Designing a minibinder against a CRISPR-associated protein

A surface that mixes aromatic rings, prolines and a leucine with several arginines poses a double problem: a binder must cover the nonpolar groups while leaving the charged ones access to water or polar partners. Such was the site on this target, a CRISPR-associated protein from the Bacteroidota/Chlorobiota group.

Target sequence: MLINLSNHPATSWGAPQRAAAAPYGPIEDWPFPAIPPEWDDRQVAALAQRYARRITDRLREAGPGPHAVHVMGEQTFTCTLVRLLQQKGILCLAATSHRIVEEDPTRGRKIAYFRFVRFRKYPVCLQSS

Starting binder, 71 residues: SYEEIVFFVEFFFPSEEQARRLLEEWARAPDSEGRRVLSDFIRENDADFSDDEFEVLLSTLEASRAEIRSQ

All structures and binding outcomes described here were computational estimates, and none was measured. In each round a script made replacements in the incumbent, the best design so far.

1. D52L replaced an aspartate in binder helix 4 that lay against target R42 and near the like charge of target D40. Predicted affinity decreased, and the starting design remained the incumbent. Leucine still touched R42, but binder S59 no longer rested against target W39. An acid beside R42 may have been worth more than relief from repulsion by D40.

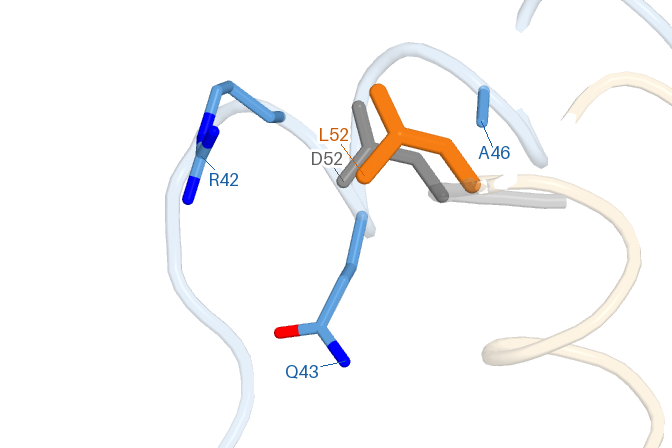
D52L beside target R42, Q43 and A46, with the old side chain gray, the new one orange and target residues blue. Dashes in these pictures mark polar contacts in a single prediction; the text goes by what most predictions agree on, which may be fewer bonds.

2. F49V shrank a binder loop residue that only grazed target R50. The replacement was predicted to be helpful and was carried forward. Valine made similarly marginal contact with R50, so the contacts did not explain the gain.

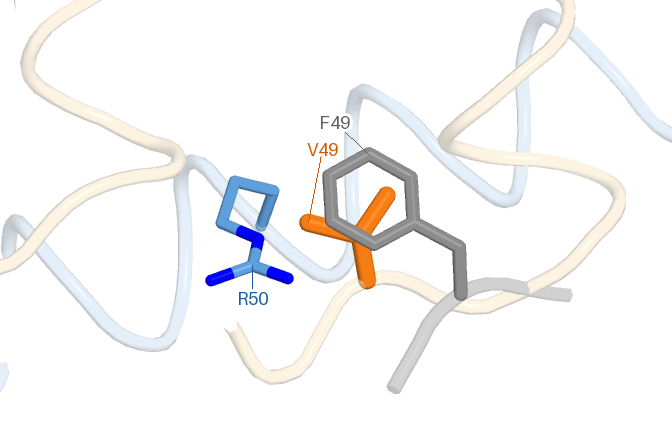
F49V near target R50.

3. In binder helix 1, F8Y added a hydroxyl to a ring seated against target P33 and L47. Predicted affinity decreased, and F8 stayed. Tyrosine kept both contacts, suggesting that the cost lay in fitting an extra polar group into snug, nonpolar surroundings.

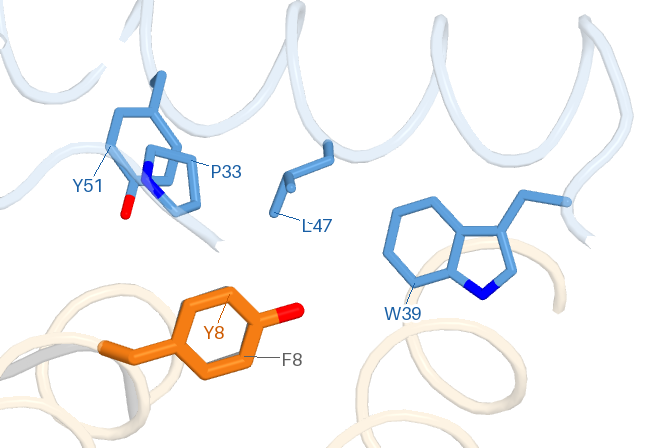
F8Y among target P33, W39, L47 and Y51.

4. F13D put an acid in the binder loop after helix 1, where the backbone of F13 hydrogen-bonded to target R54. This was predicted to be very harmful and was discarded. The variant could not be placed reliably on the target. Although the bond had come from the backbone, the phenyl ring may have held the loop in position to make it.

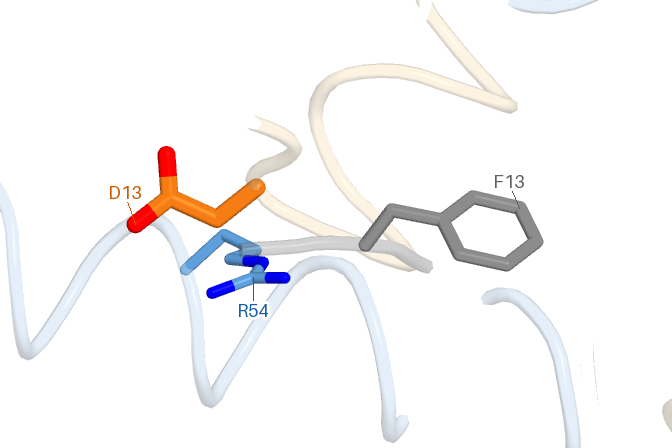
F13D near target R54, with the variant superimposed on the earlier design's pose.

5. E4R and E10D came together in binder helix 1, where E4 had lain against target P31 and the backbone of E10 had hydrogen-bonded to target R54. Predicted affinity increased, and both entered the incumbent. R4 retained the P31 contact and added a hydrogen bond to target N7, while D10 preserved the backbone bond. The new bond was a plausible source of the gain, but neither replacement was tested alone.

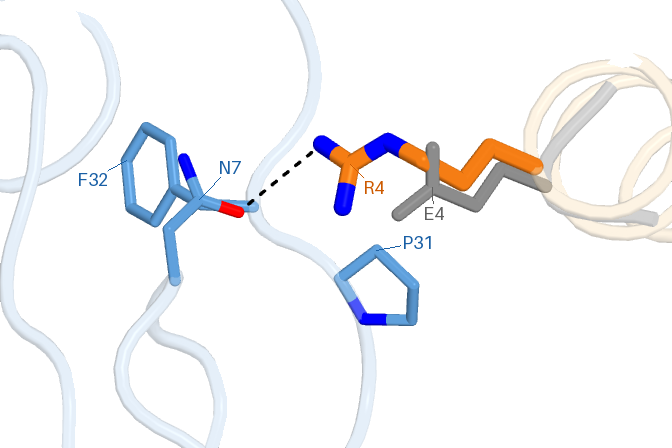
E4R beside target N7, P31 and F32.

6. P14G replaced a binder loop proline that had no consistent contact with the target. A large decrease in predicted affinity followed, so proline was retained. Glycine brushed target R54, and binder S59 lost its packing against target W39. Proline restricts the backbone whereas glycine frees it, so the loop had probably benefited from rigidity.

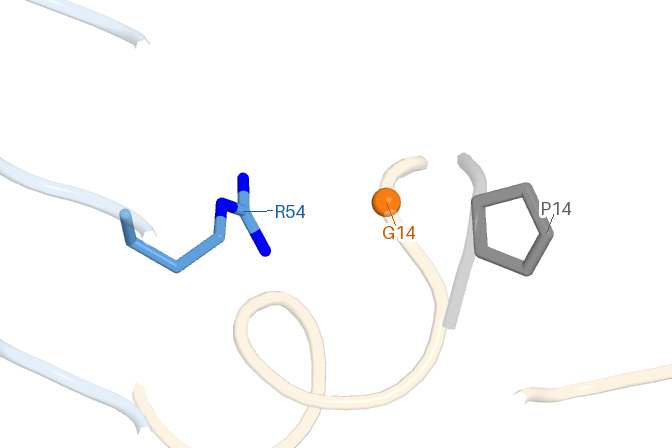
P14G near target R54.

7. V56K and S59I altered binder helix 4. V56 had nestled against target W39, Q43 and L47, while S59 had touched W39 and hydrogen-bonded to it. The pair was predicted to be very harmful and was dropped. No dependable binding arrangement emerged. Lysine would bring charge into a largely nonpolar patch, and an isoleucine side chain cannot hydrogen-bond, so either could have been responsible.

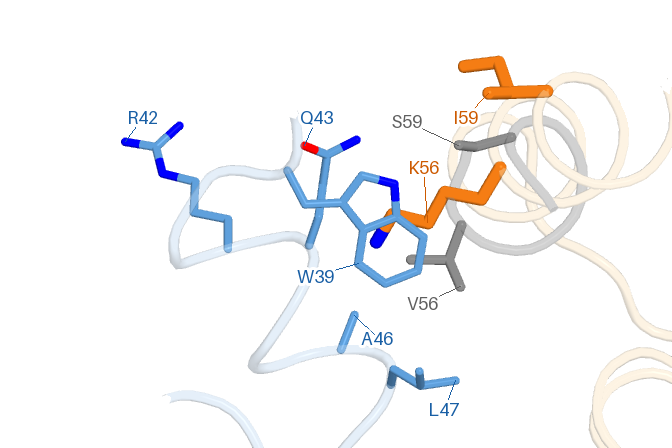
V56K and S59I with target W39, R42, Q43, A46 and L47.

8. F8W enlarged the binder ring that met target P33 and L47, and D52Q neutralized the binder aspartate, which by now formed a salt bridge with target R42. Predicted affinity decreased sharply, leaving the incumbent in place. The modelled complex was too uncertain to interpret, and this round alone could not separate added bulk from lost charge.

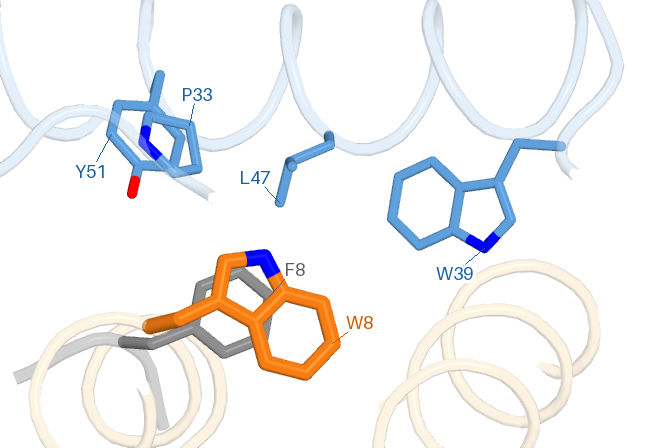
F8W among target P33, W39, L47 and Y51.

9. F8W was next made alone, at the same contact with target P33 and L47. It was predicted to be very harmful by itself and was rejected. The binder found no well-defined position. Together with the tyrosine result, this suggested a space that accommodated phenylalanine but little more.

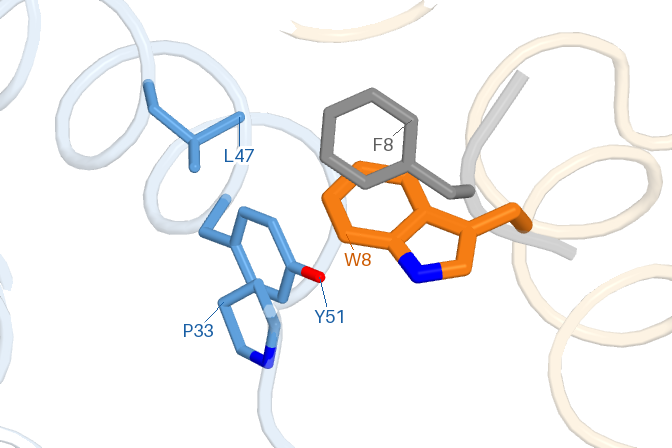
F8W beside target P33, L47 and Y51.

10. D52Q alone exchanged the binder's salt-bridge partner for target R42 for a longer, neutral amide. Predicted affinity decreased greatly, and D52 stayed. No trustworthy complex was obtained. Leucine and glutamine had both removed the charge, which pointed to a role for the carboxylate, although the contacts did not explain why glutamine cost more.

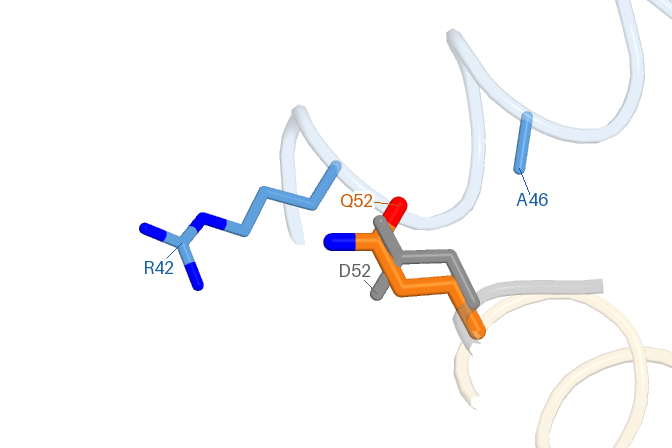
D52Q beside target R42 and A46.

11. F11M changed a residue in binder helix 1 that lay against target W30, R50, Y51 and R54, with backbone hydrogen bonds to both arginines. The replacement was predicted to be very helpful, and the variant became the incumbent. Methionine kept the contacts with W30, Y51 and R54, including the backbone bond to R54, but gave up those with R50. Its flexible side chain may have fitted among these large residues with less strain than a rigid ring.

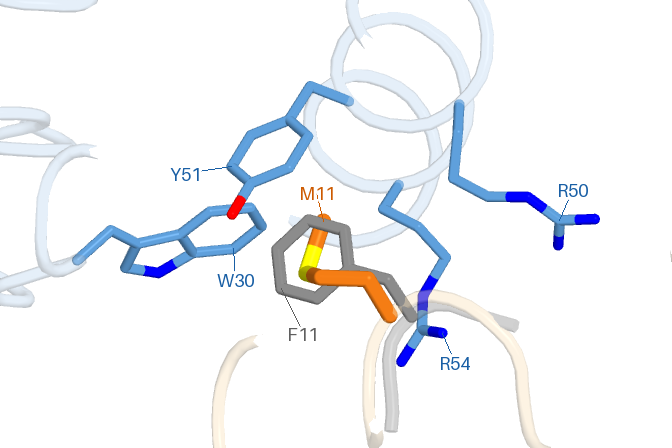
F11M among target W30, R50, Y51 and R54.

12. D10W and M11W placed adjacent tryptophans in binder helix 1. Both old residues had bonded to target R54 through the backbone, and M11 had also touched target W30, Y51 and R54. Predicted affinity decreased steeply, and neither was kept. The binder's placement became uncertain. Crowding at position 11 would agree with the preference for methionine over phenylalanine, but W10 could also have contributed.

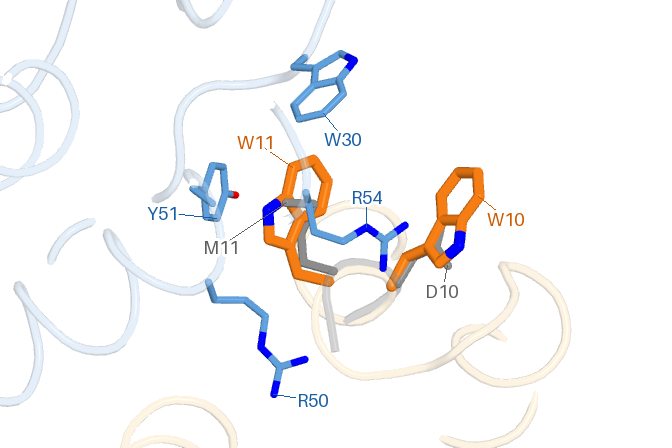
D10W and M11W with target W30, R50, Y51 and R54.

13. T60P replaced a threonine in binder helix 4 that made only glancing contact with target W39. It was predicted to be very harmful and was set aside. No reliable complex was modelled. Proline lacks the amide hydrogen used in helical bonding, so it may have disturbed the segment carrying binder V56 and S59.

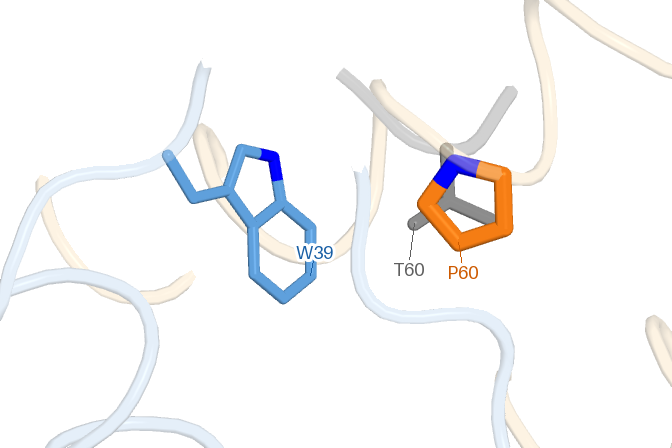
T60P near target W39, with the variant overlaid on the earlier design's pose.

14. F12W and E53Y changed binder residues that shared target R50. F12, in helix 1, had rested against it and target L47, while E53, in helix 4, had lain alongside it in a salt bridge. Predicted affinity decreased greatly, and the incumbent stood. New contacts could not be assigned with confidence. The larger ring, the lost charge pair or both may have been to blame.

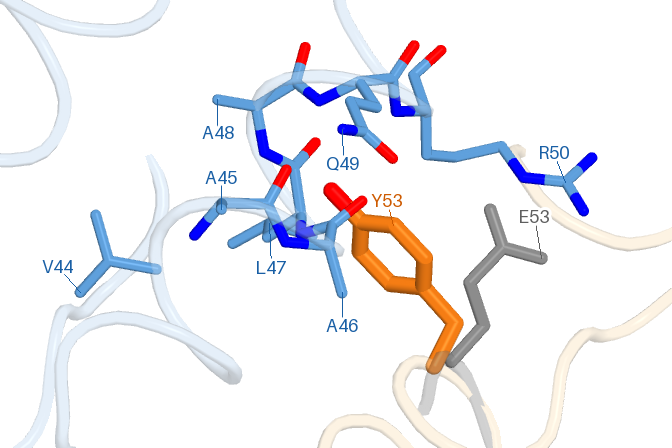
E53Y near target A46, L47, Q49 and R50, with the variant superimposed on the earlier design's pose.

15. F12Y added a hydroxyl to the binder ring touching target L47 and R50. This replacement was predicted to be harmful and was not adopted. Tyrosine kept R50 but lost L47, while the backbone of binder M11 gained a hydrogen bond to R50. The hydroxyl probably shifted the ring off the leucine, a loss that the new bond apparently did not repay.

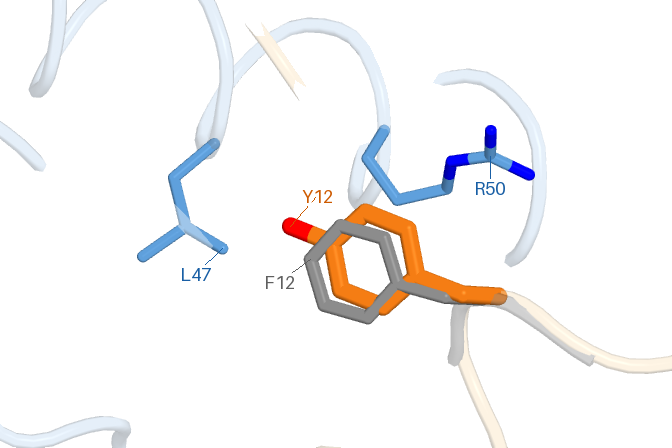
F12Y beside target L47 and R50.

16. M11F restored the binder's original ring where methionine met target W30, Y51 and R54, and V56I enlarged the binder valine against target W39, Q43 and L47. The pair brought a large decrease in predicted affinity and was discarded. Both positions kept their partners, and F11 regained target R50. Elsewhere, however, binder F12 lost L47, and binder F13 and S59 lost their hydrogen bonds to R54 and W39, respectively. Added bulk may have displaced the binder. Reversing round 11 could account for the decrease, leaving the effect of V56I unresolved.

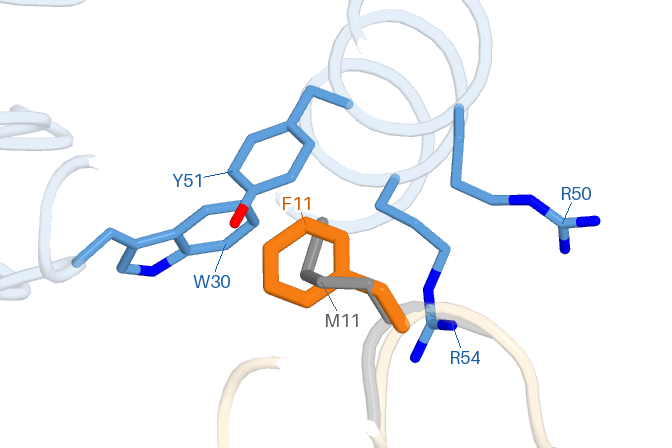
M11F among target W30, R50, Y51 and R54.

17. F7D replaced a ring in binder helix 1 that covered target W30 and P31, while D52E lengthened the binder acid paired with target R42. Together they were predicted to be very harmful, and neither was retained. D7 touched P31 but not W30, and E52 merely skimmed R42 and target A46, without a salt bridge. Either loss could have mattered, and charge alone seemed insufficient to maintain the bridge.

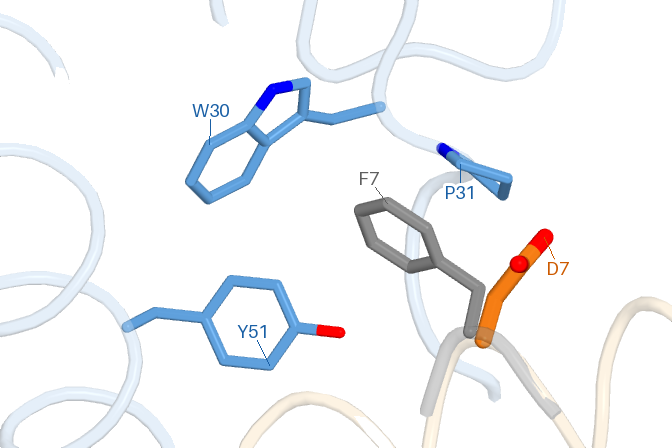
F7D beside target W30, P31 and Y51.

18. D10K reversed the charge of a binder residue whose backbone hydrogen-bonded to target R54. It was predicted to be harmless, with essentially no change, and the incumbent kept D10. Lysine made the same bond, which probably explained the tolerance, since that bond did not involve the side chain.

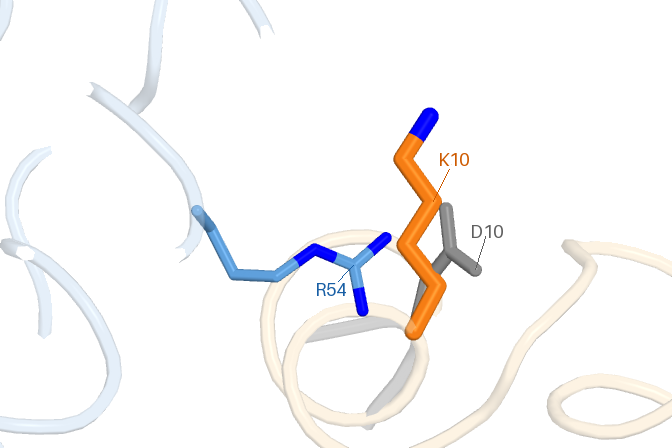
D10K near target R54.

19. D10K was then combined with T60P, at the binder positions that bonded to target R54 and grazed target W39, respectively. Predicted affinity decreased, and the incumbent was unchanged. K10 now only brushed R54, and P60 settled against W39 while binder S59 lost its packing there. The single replacements implicated proline, perhaps through helix distortion, but the contacts did not explain why the pair cost less than T60P alone.

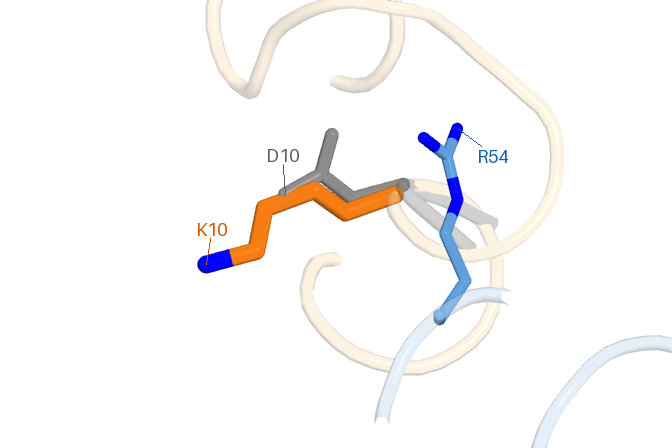
D10K beside target R54.

The best design overall was the incumbent from round 11, carrying E4R, E10D, F11M and F49V. Its predicted affinity had increased greatly over the start, and its interface was modelled with confidence.

Final binder: SYERIVFFVDMFFPSEEQARRLLEEWARAPDSEGRRVLSDFIRENDADVSDDEFEVLLSTLEASRAEIRSQ

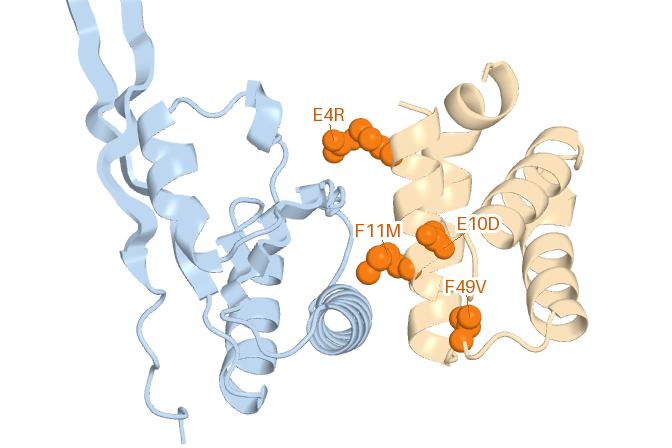
The final complex, with the target pale blue, the binder pale orange and the side chains changed by E4R, E10D, F11M and F49V as orange spheres.

The predictions favored a closely fitted nonpolar face on binder helix 1: phenylalanine at 7 against target W30 and P31, at 8 against P33 and L47, and at 12 against L47 and R50, with flexible methionine at 11 among W30, Y51 and R54. On helix 4, the small side chains of binder V56 and S59 met target W39, the serine adding a hydrogen bond.

Around this face, the favored design gave the target's arginines polar partners. Binder D52 paired with target R42, binder E53 and the backbone of D48 with target R50, and the backbones of binder residues 10, 11 and 13 with target R54. Binder R4 hydrogen-bonded to target N7 and the backbone of target F32. Position 10 tolerated either charge, and valine was preferred to phenylalanine at 49 for no evident reason. The predictions argued against larger or more polar rings at binder positions 8 and 12, aromatic bulk at 11, replacing the aspartate at 52, proline at 60, and the loop replacements F13D and P14G. Charged residues at 7 and 56 also looked unfavorable, although each was tested only in a pair.